The binder covers a patch of 4a-hydroxytetrahydrobiopterin dehydratase from Rhodobacterales where a helix runs beside a β-strand and its flanking loops. This surface mixes aromatic and aliphatic side chains with polar and acidic ones. Nothing here rests on binding measurements: every structure and outcome is a computed prediction.

The target sequence is: MSVTAATPSDWKTVGKTASITRRFEFPDYARTSAFLDRVNALSEETGLFPDLGFAATYVNVTIPDDPERDQFALRINEAYAEGAE

The starting binder is a 125-residue nanobody: QVQLQESGGGLVQPGGSLRLSCAASGLTSSIKIMGWFRQAPGKEREFVAMIRWSDGSTDYADSVKGRFTISRDNGKNTVYLQMDSLKPEDTAVYYCAATRYNLYPEGRIYHFSSWGQGTQVTVSS

The two are predicted to dock like this:
């Protein structure tokens, strides 16, 4: 039995695949890069590697359908909030 | 976990050629992209080339386009960098890199997670 919450409201479902995606914005590349490093740490811990589209000031994260999808999305939101502070 | 081992570096005259190899071991079935970076003394590490596993697509830094070719073996655990028409400015330590992410960067801002130890390429007359 999963203890997961529903898909976080700031993530959108992508097509028929049940993947979800969210775009994250940053004021500069240093913050974008730090966020990517925090995502990497989460991926190494969980084994879940999302698709990443990015440039100097944004990252589009797309998480495939996975039993841990929604929980992973919440942790990515937390990693983003850490960089905003 | 992916371990990478480069080979094939050396000393070559301008206009010459070298072929670098990178063997991957460990969790190789999860690799999505492999590539090559280089770092010259006093400079930042820079992107050279990459190959995507899913469709074989490649990308190259402008400074090497038309001269370098990245390729992979059918076994999916070795990539090669064929370097032709070498110039002194190609002198650097060349690093193999791999990622378990599908990355879609705007521009060539690649963020890889696994790195080899590097192999020296020296182009000198």
């Amino acid at each position: 039995m999963s203890v997961t919450a529903a898909t976080p409201s700031d993530w959108k479902t992508v097509g028929k695949t049940a993947s979800i995606t969210r775009r994250f914005e940053f004021p500069d590349y240093a913050r974008t890069s730090a966020f990517l490093d925090r995502v990497n740490a989460l991926s190494e811990e969980t084994g879940l590697f999302p698709d990443l589209g990015f440039a100097a000031t944004y990252v589009n994260v797309t998480i495939p359908d996975d039993p841990e999808r929604d929980q992973f999305a919440l942790r990515i939101n937390e990693a983003y909030a850490e960089g905003a502070e | 976990q992916v371990q990478l081992q480069e080979s094939g570096g050396g000393l070559v005259q301008p206009g010459g050629s070298l072929r670098l190899s990178c063997a991957a071991s460990g969790l190789t079935s999860s690799i999505k992209i492999m590539g090559w970076f280089r770092q010259a003394p006093g400079k930042e590490r820079e992107f050279v080339a990459m190959i995507r596993w899913s469709d074989g697509s490649t990308d190259y830094a402008d400074s090497v386009k038309g001269r370098f070719t990245i390729s992979r073996d059918n076994g999916k655990n070795t990539v090669y960098l064929q370097m032709d028409s070498l110039k002194p400015e190609d002198t650097a330590v060349y690093y193999c890199a791999a990622t378990r992410y599908n990355l879609y960067p705007e521009g060539r801002i690649y963020h890889f997670s696994s790195w080899g130890q590097g192999t020296q390429v020296t182009v000198s007359s």

Residues are numbered sequentially along each chain, not by an antibody scheme. The nanobody meets the target through its CDR3 loop, where N102, Y104 and E106 form backbone hydrogen bonds with the target strand at L52 and F54. Binder Y101 and H111 lie between that strand and the helix, and I109 rests on target Y29 and A56. Each candidate is made from the template, meaning the best design so far.

What happens with Y101→F/I109→G/S113→D? The combination is predicted to be harmful, and the starting design remains the template. The changes remove the hydroxyl of binder Y101 and the side chain touching target Y29 and A56, and add an acid near target N40. The candidate cannot be placed reliably, so contacts cannot identify the cause.

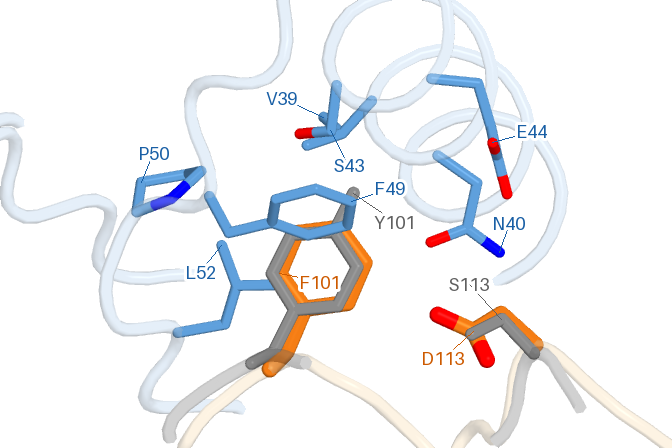
Y101→F and S113→D are shown near target N40, S43 and F49, with old side chains gray, new ones orange and target residues blue. Only one of the repeated predictions is pictured each time, with dashes for its possible hydrogen bonds; the text goes by what most predictions agree on, which may be fewer bonds.

How does R100→T/S113→E fare? It is predicted to be harmful and is dropped. Binder R100 lies against target F49, while S113 grazes target N40. No dependable pose emerges, though a short threonine may be unable to reach where arginine does.

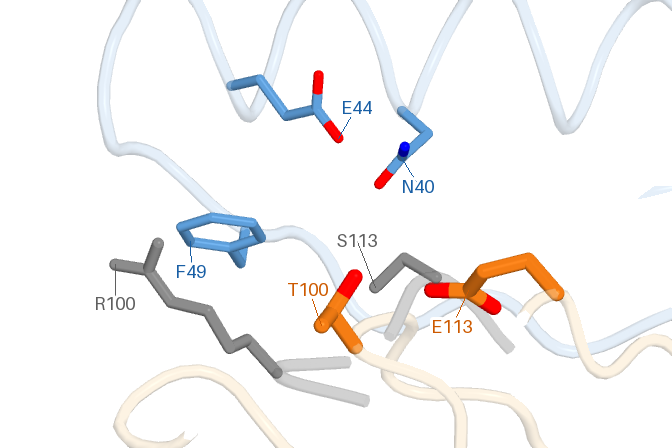
R100→T and S113→E appear with target N40, E44 and F49.

What comes of Y101→F/I109→Y? This pair is predicted to be helpful and becomes the template. Binder F101 gives up tyrosine's hydrogen bonds to target V39, N40 and S43, but nestles among those residues and F49, P50 and L52. Binder Y109 adds target F54 and A55 to isoleucine's contacts, and H111 gains a hydrogen bond to target S33. Broader nonpolar packing may explain the gain, though neither change can be credited alone.

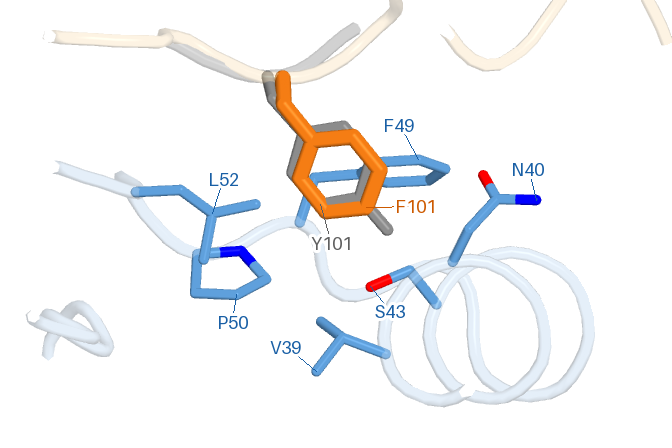
Y101→F is shown among target V39, N40, S43, F49, P50 and L52.

What about P105→N/Y109→L? The prediction is that it is harmless but no improvement, so the template stays. Binder N105 loses proline's contact with target F54, while L109 reaches the same target residues as tyrosine. A sizeable aliphatic side chain can apparently cover that spot too.

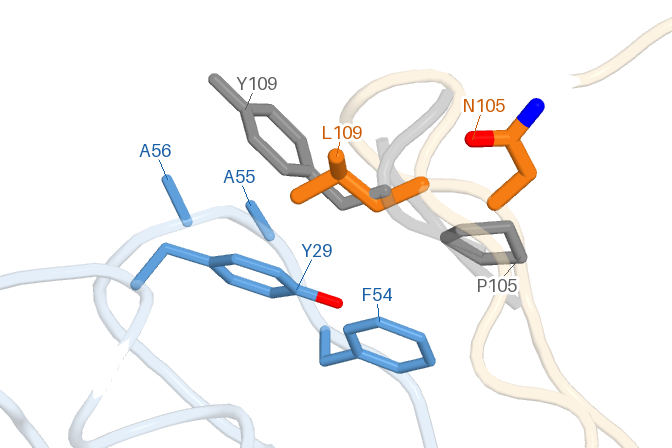
P105→N and Y109→L appear with target Y29, F54, A55 and A56.

Where does N102→L/Y104→F/Y109→F lead? It is predicted to be very harmful and is set aside. Each change strips a polar group, including the binder N102 amide that hydrogen-bonds to target D51. With no trustworthy model of the complex, the damage cannot be apportioned.

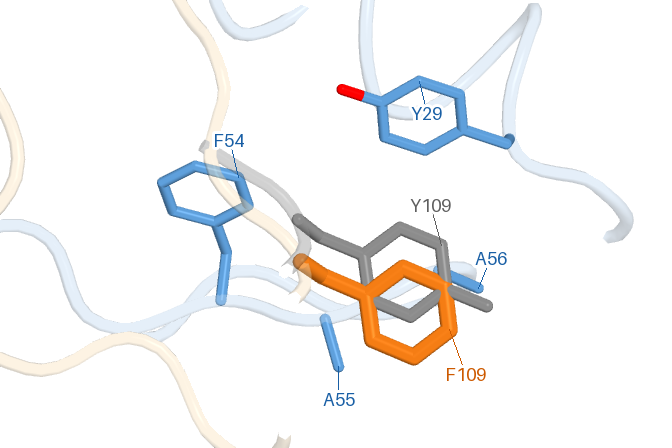
Y109→F is drawn beside target Y29, F54, A55 and A56.

What does F101→P/H111→L do? The pair is predicted to be severely harmful and is not kept. In the template, F101 fills the site around target V39 and F49, and H111 hydrogen-bonds to target S33 and D37. The candidate finds no settled pose, plausibly because proline constrains the backbone and offers less bulk, while leucine cannot make those bonds.

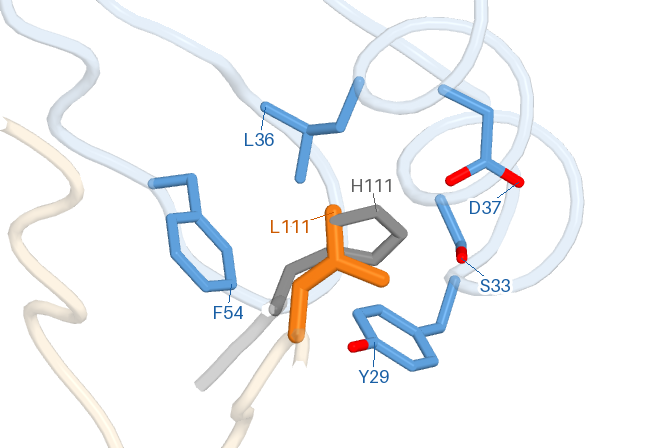
H111→L is shown with target S33, L36, D37 and F54.

How does Y104→W turn out? It is predicted to be harmful, so tyrosine stays. Binder W104 keeps the backbone bond to target L52 but loses the one to F54 and the packing against D51. Binder H111 also loses its bond to target S33. The larger ring may disturb the loop's alignment along the strand.

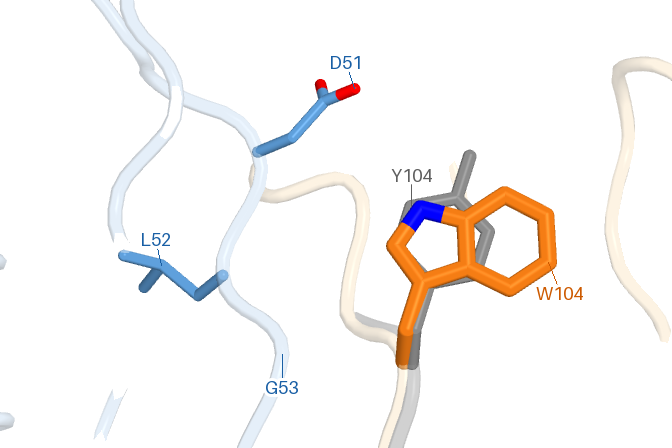
Y104→W appears beside target D51, L52 and G53.

What is the effect of P105→V? The change is predicted to be helpful and joins the template. Valine touches target F54 as proline does, while binder N102 loses its hydrogen bond to target D51 and binder Y109 leaves target F54. These contacts do not explain the gain, although β-branched valine may suit an extended backbone.

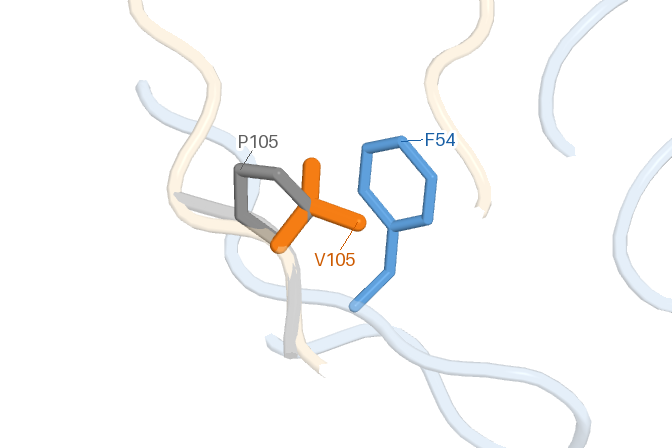
P105→V is shown with target F54.

What follows from W53→R/Y110→W? Together they are predicted to be helpful, and both are carried forward. Binder position 53, in CDR2, has no lasting target contact before or after, and position 110 loses a faint touch on target Y29. Binder N102 again packs against and hydrogen-bonds to target D51, so the benefit may be indirect.

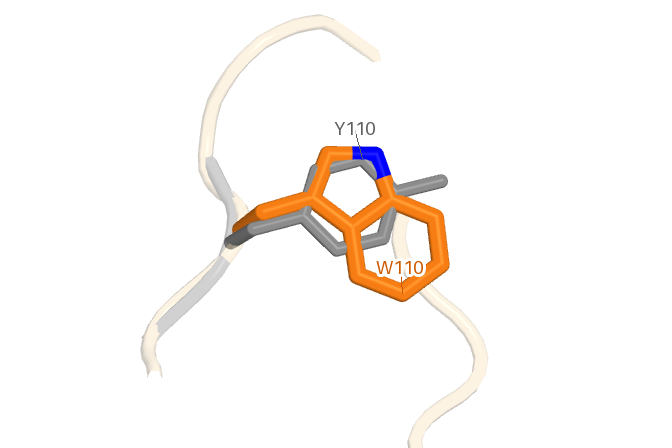
Y110→W is shown with no target residue near enough to draw.

How does F101→K fare? Lysine is predicted to be very harmful and is rejected. The binder's ring lies among target V39, F49, P50 and L52, and without it no convincing pose forms. Burying a charge among these nonpolar groups is probably costly.

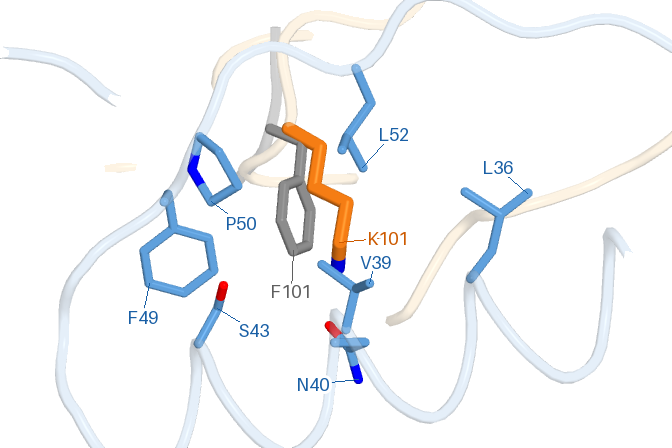
F101→K is laid onto the template's pose near target V39, F49, P50 and L52.

And V105→K? It is predicted to be strongly harmful, so valine remains. Binder K105 only brushes target F54, and Y109 loses target A55, although E106 gains packing against target G53 and Y58. A long, charged side chain seems a poor partner for the target's phenyl ring.

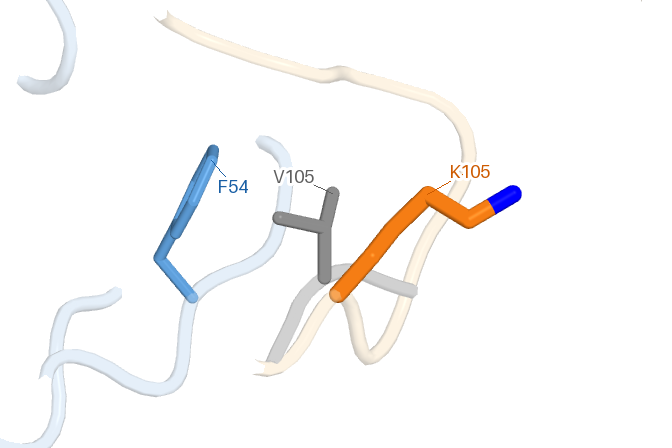
V105→K is drawn next to target F54.

What happens with Y104→K? This change is predicted to be harmless, with no advantage, and the template keeps tyrosine. Binder K104 retains the backbone bonds to target L52 and F54. Both it and N102 lose contact with target D51, while binder S113 settles against target N40. Compared with tryptophan, this suggests that backbone pairing matters more here than a ring.

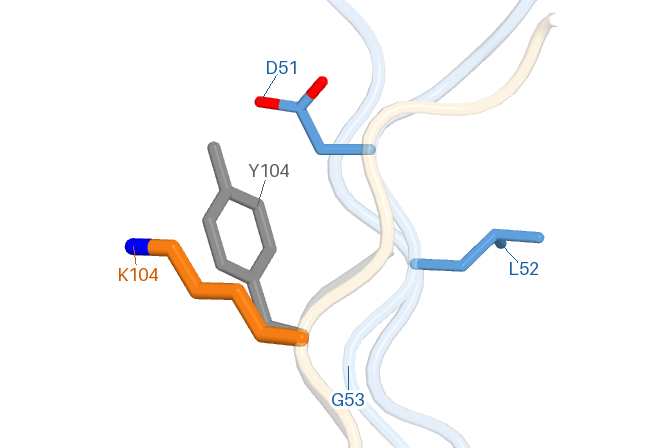
Y104→K appears with target D51, L52 and G53.

What comes of R100→W/Y109→V? The candidate is predicted to be very harmful and is discarded. Tryptophan cannot form the salt bridge that binder R100 now makes with target E44, and valine offers less surface to target Y29, A55 and A56. Either loss could matter, but the pose is too uncertain to tell.

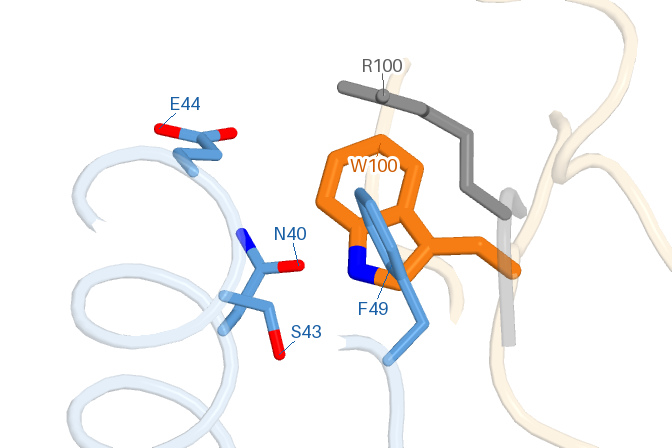
R100→W is shown near target N40, S43, E44 and F49.

How does V105→Q/E106→Y compare? It is predicted to be harmful, leaving the template as it is. Binder Q105 still touches target F54. Binder Y106 keeps its backbone bond but trades the hydrogen bond to target Y58 for packing against G53 and Y58. Packing is also lost at target D51 and A55, suggesting a less snug loop.

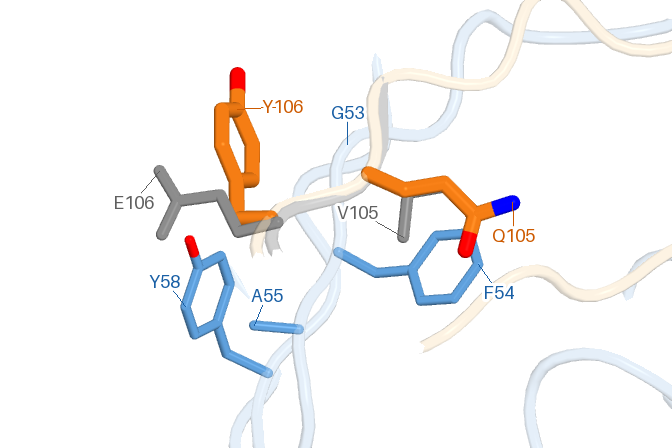
V105→Q and E106→Y appear with target G53, F54, A55 and Y58.

What does S29→D/N102→V/S113→G do? The set is predicted to be helpful and becomes the template. Binder V102 loses the hydrogen bond to target D51 but still packs there and pairs with the backbone of target L52. Binder D29, in CDR1, makes no steady contact, and G113 grazes target N40 as serine does. Valine's preference for strands may contribute, but the contacts reveal no clear cause.

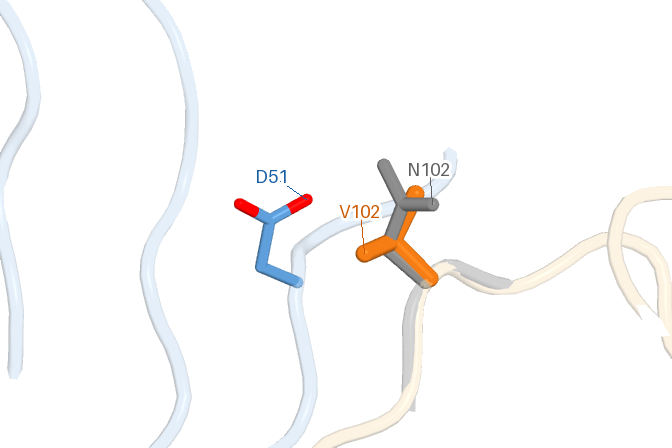
N102→V is drawn beside target D51.

Where does Y109→G lead? Glycine is predicted to be very harmful and is not adopted. Packing against target Y29, A55 and A56 dwindles to faint touches on Y29 and F54, and binder H111 loses a hydrogen bond to target Y29. Side-chain bulk here probably both covers the target and steadies the loop.

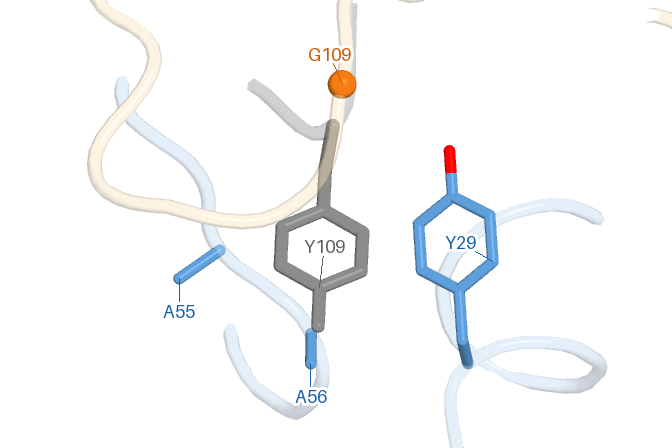
Y109→G is shown with target Y29, A55 and A56.

What about L103→W? It is predicted to be severely harmful, so leucine stays. Tryptophan still meets target L52 and F54, but binder V102 and Y104 come away from target D51. Target Y29 loses its hydrogen bond to binder H111 and gains a backbone-mediated one with W110. The extra bulk appears to displace neighboring residues.

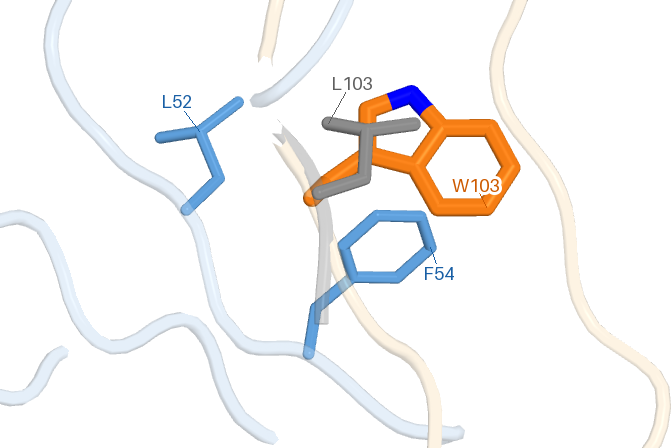
L103→W appears with target L52 and F54.

How does Y104→R/H111→R turn out? The pair is predicted to be harmful and is dropped. Binder R104 keeps its backbone bonds but leaves target D51. Binder R111 forms a salt bridge with target D37 and still bonds to S33, though no longer to Y29. Target F54 loses binder L103 and gains Y109. The new charge pair apparently does not offset the losses.

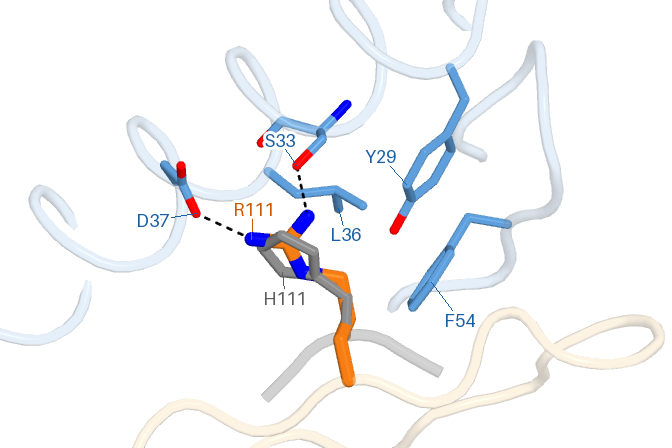
H111→R is drawn among target Y29, S33, L36, D37 and F54.

What is the effect of L103→Y/Y104→K/V105→M? The combination is predicted to be very harmful and is not kept. Binder Y103 still contacts target L52 and F54, but M105 has no stable contact. Binder K104 and E106 both lose their backbone bonds to target F54, despite new packing by E106 and Y109. Since Y104→K alone is tolerated in an earlier template, its larger neighbors are the likelier cause.

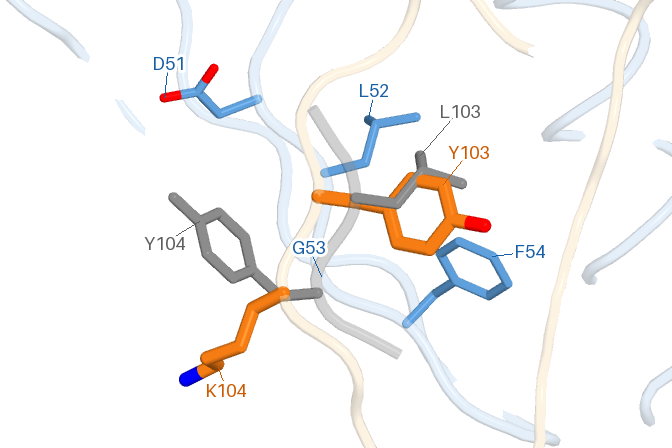
L103→Y and Y104→K appear with target D51, L52, G53 and F54.

The best design overall carries S29→D/W53→R/Y101→F/N102→V/P105→V/I109→Y/Y110→W/S113→G. It is predicted to be far better than the start, and its interface is modelled with confidence.

Its sequence is: QVQLQESGGGLVQPGGSLRLSCAASGLTDSIKIMGWFRQAPGKEREFVAMIRRSDGSTDYADSVKGRFTISRDNGKNTVYLQMDSLKPEDTAVYYCAATRFVLYVEGRYWHFGSWGQGTQVTVSS

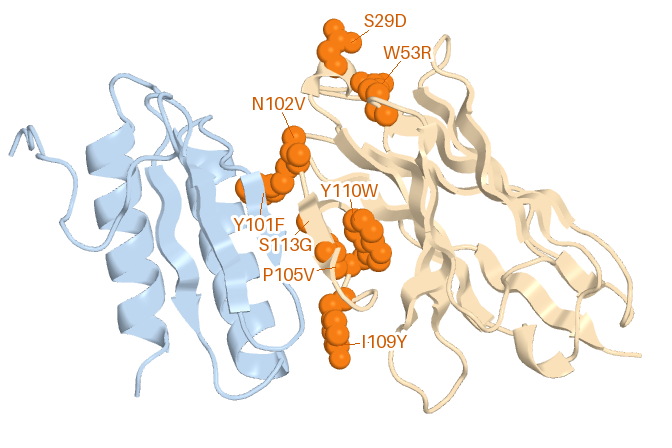
The whole final complex shows the target in pale blue, the binder in pale orange and side chains that differ from the start as orange spheres.

For this target, the predictions favor a CDR3 whose backbone at positions 102, 104 and 106 pairs with target L52 and F54. Along that stretch they favor modest nonpolar side chains, with leucine at 103, valine at 105 and, less certainly, valine at 102. Position 104 accepts tyrosine or lysine.

On either side, the favored binder sets phenylalanine 101 among target V39, F49, P50 and L52, and a large side chain at 109, tyrosine or perhaps leucine, over target Y29, A55 and A56. It also keeps R100 near target E44, E106 near target Y58, and H111 among target Y29, S33 and D37, although these positions are only varied alongside others.

The predictions disfavor lysine at 101 or 105, tryptophan at 103 or 104, glycine at 109, and changes that loosen the backbone pairing with the target's strand.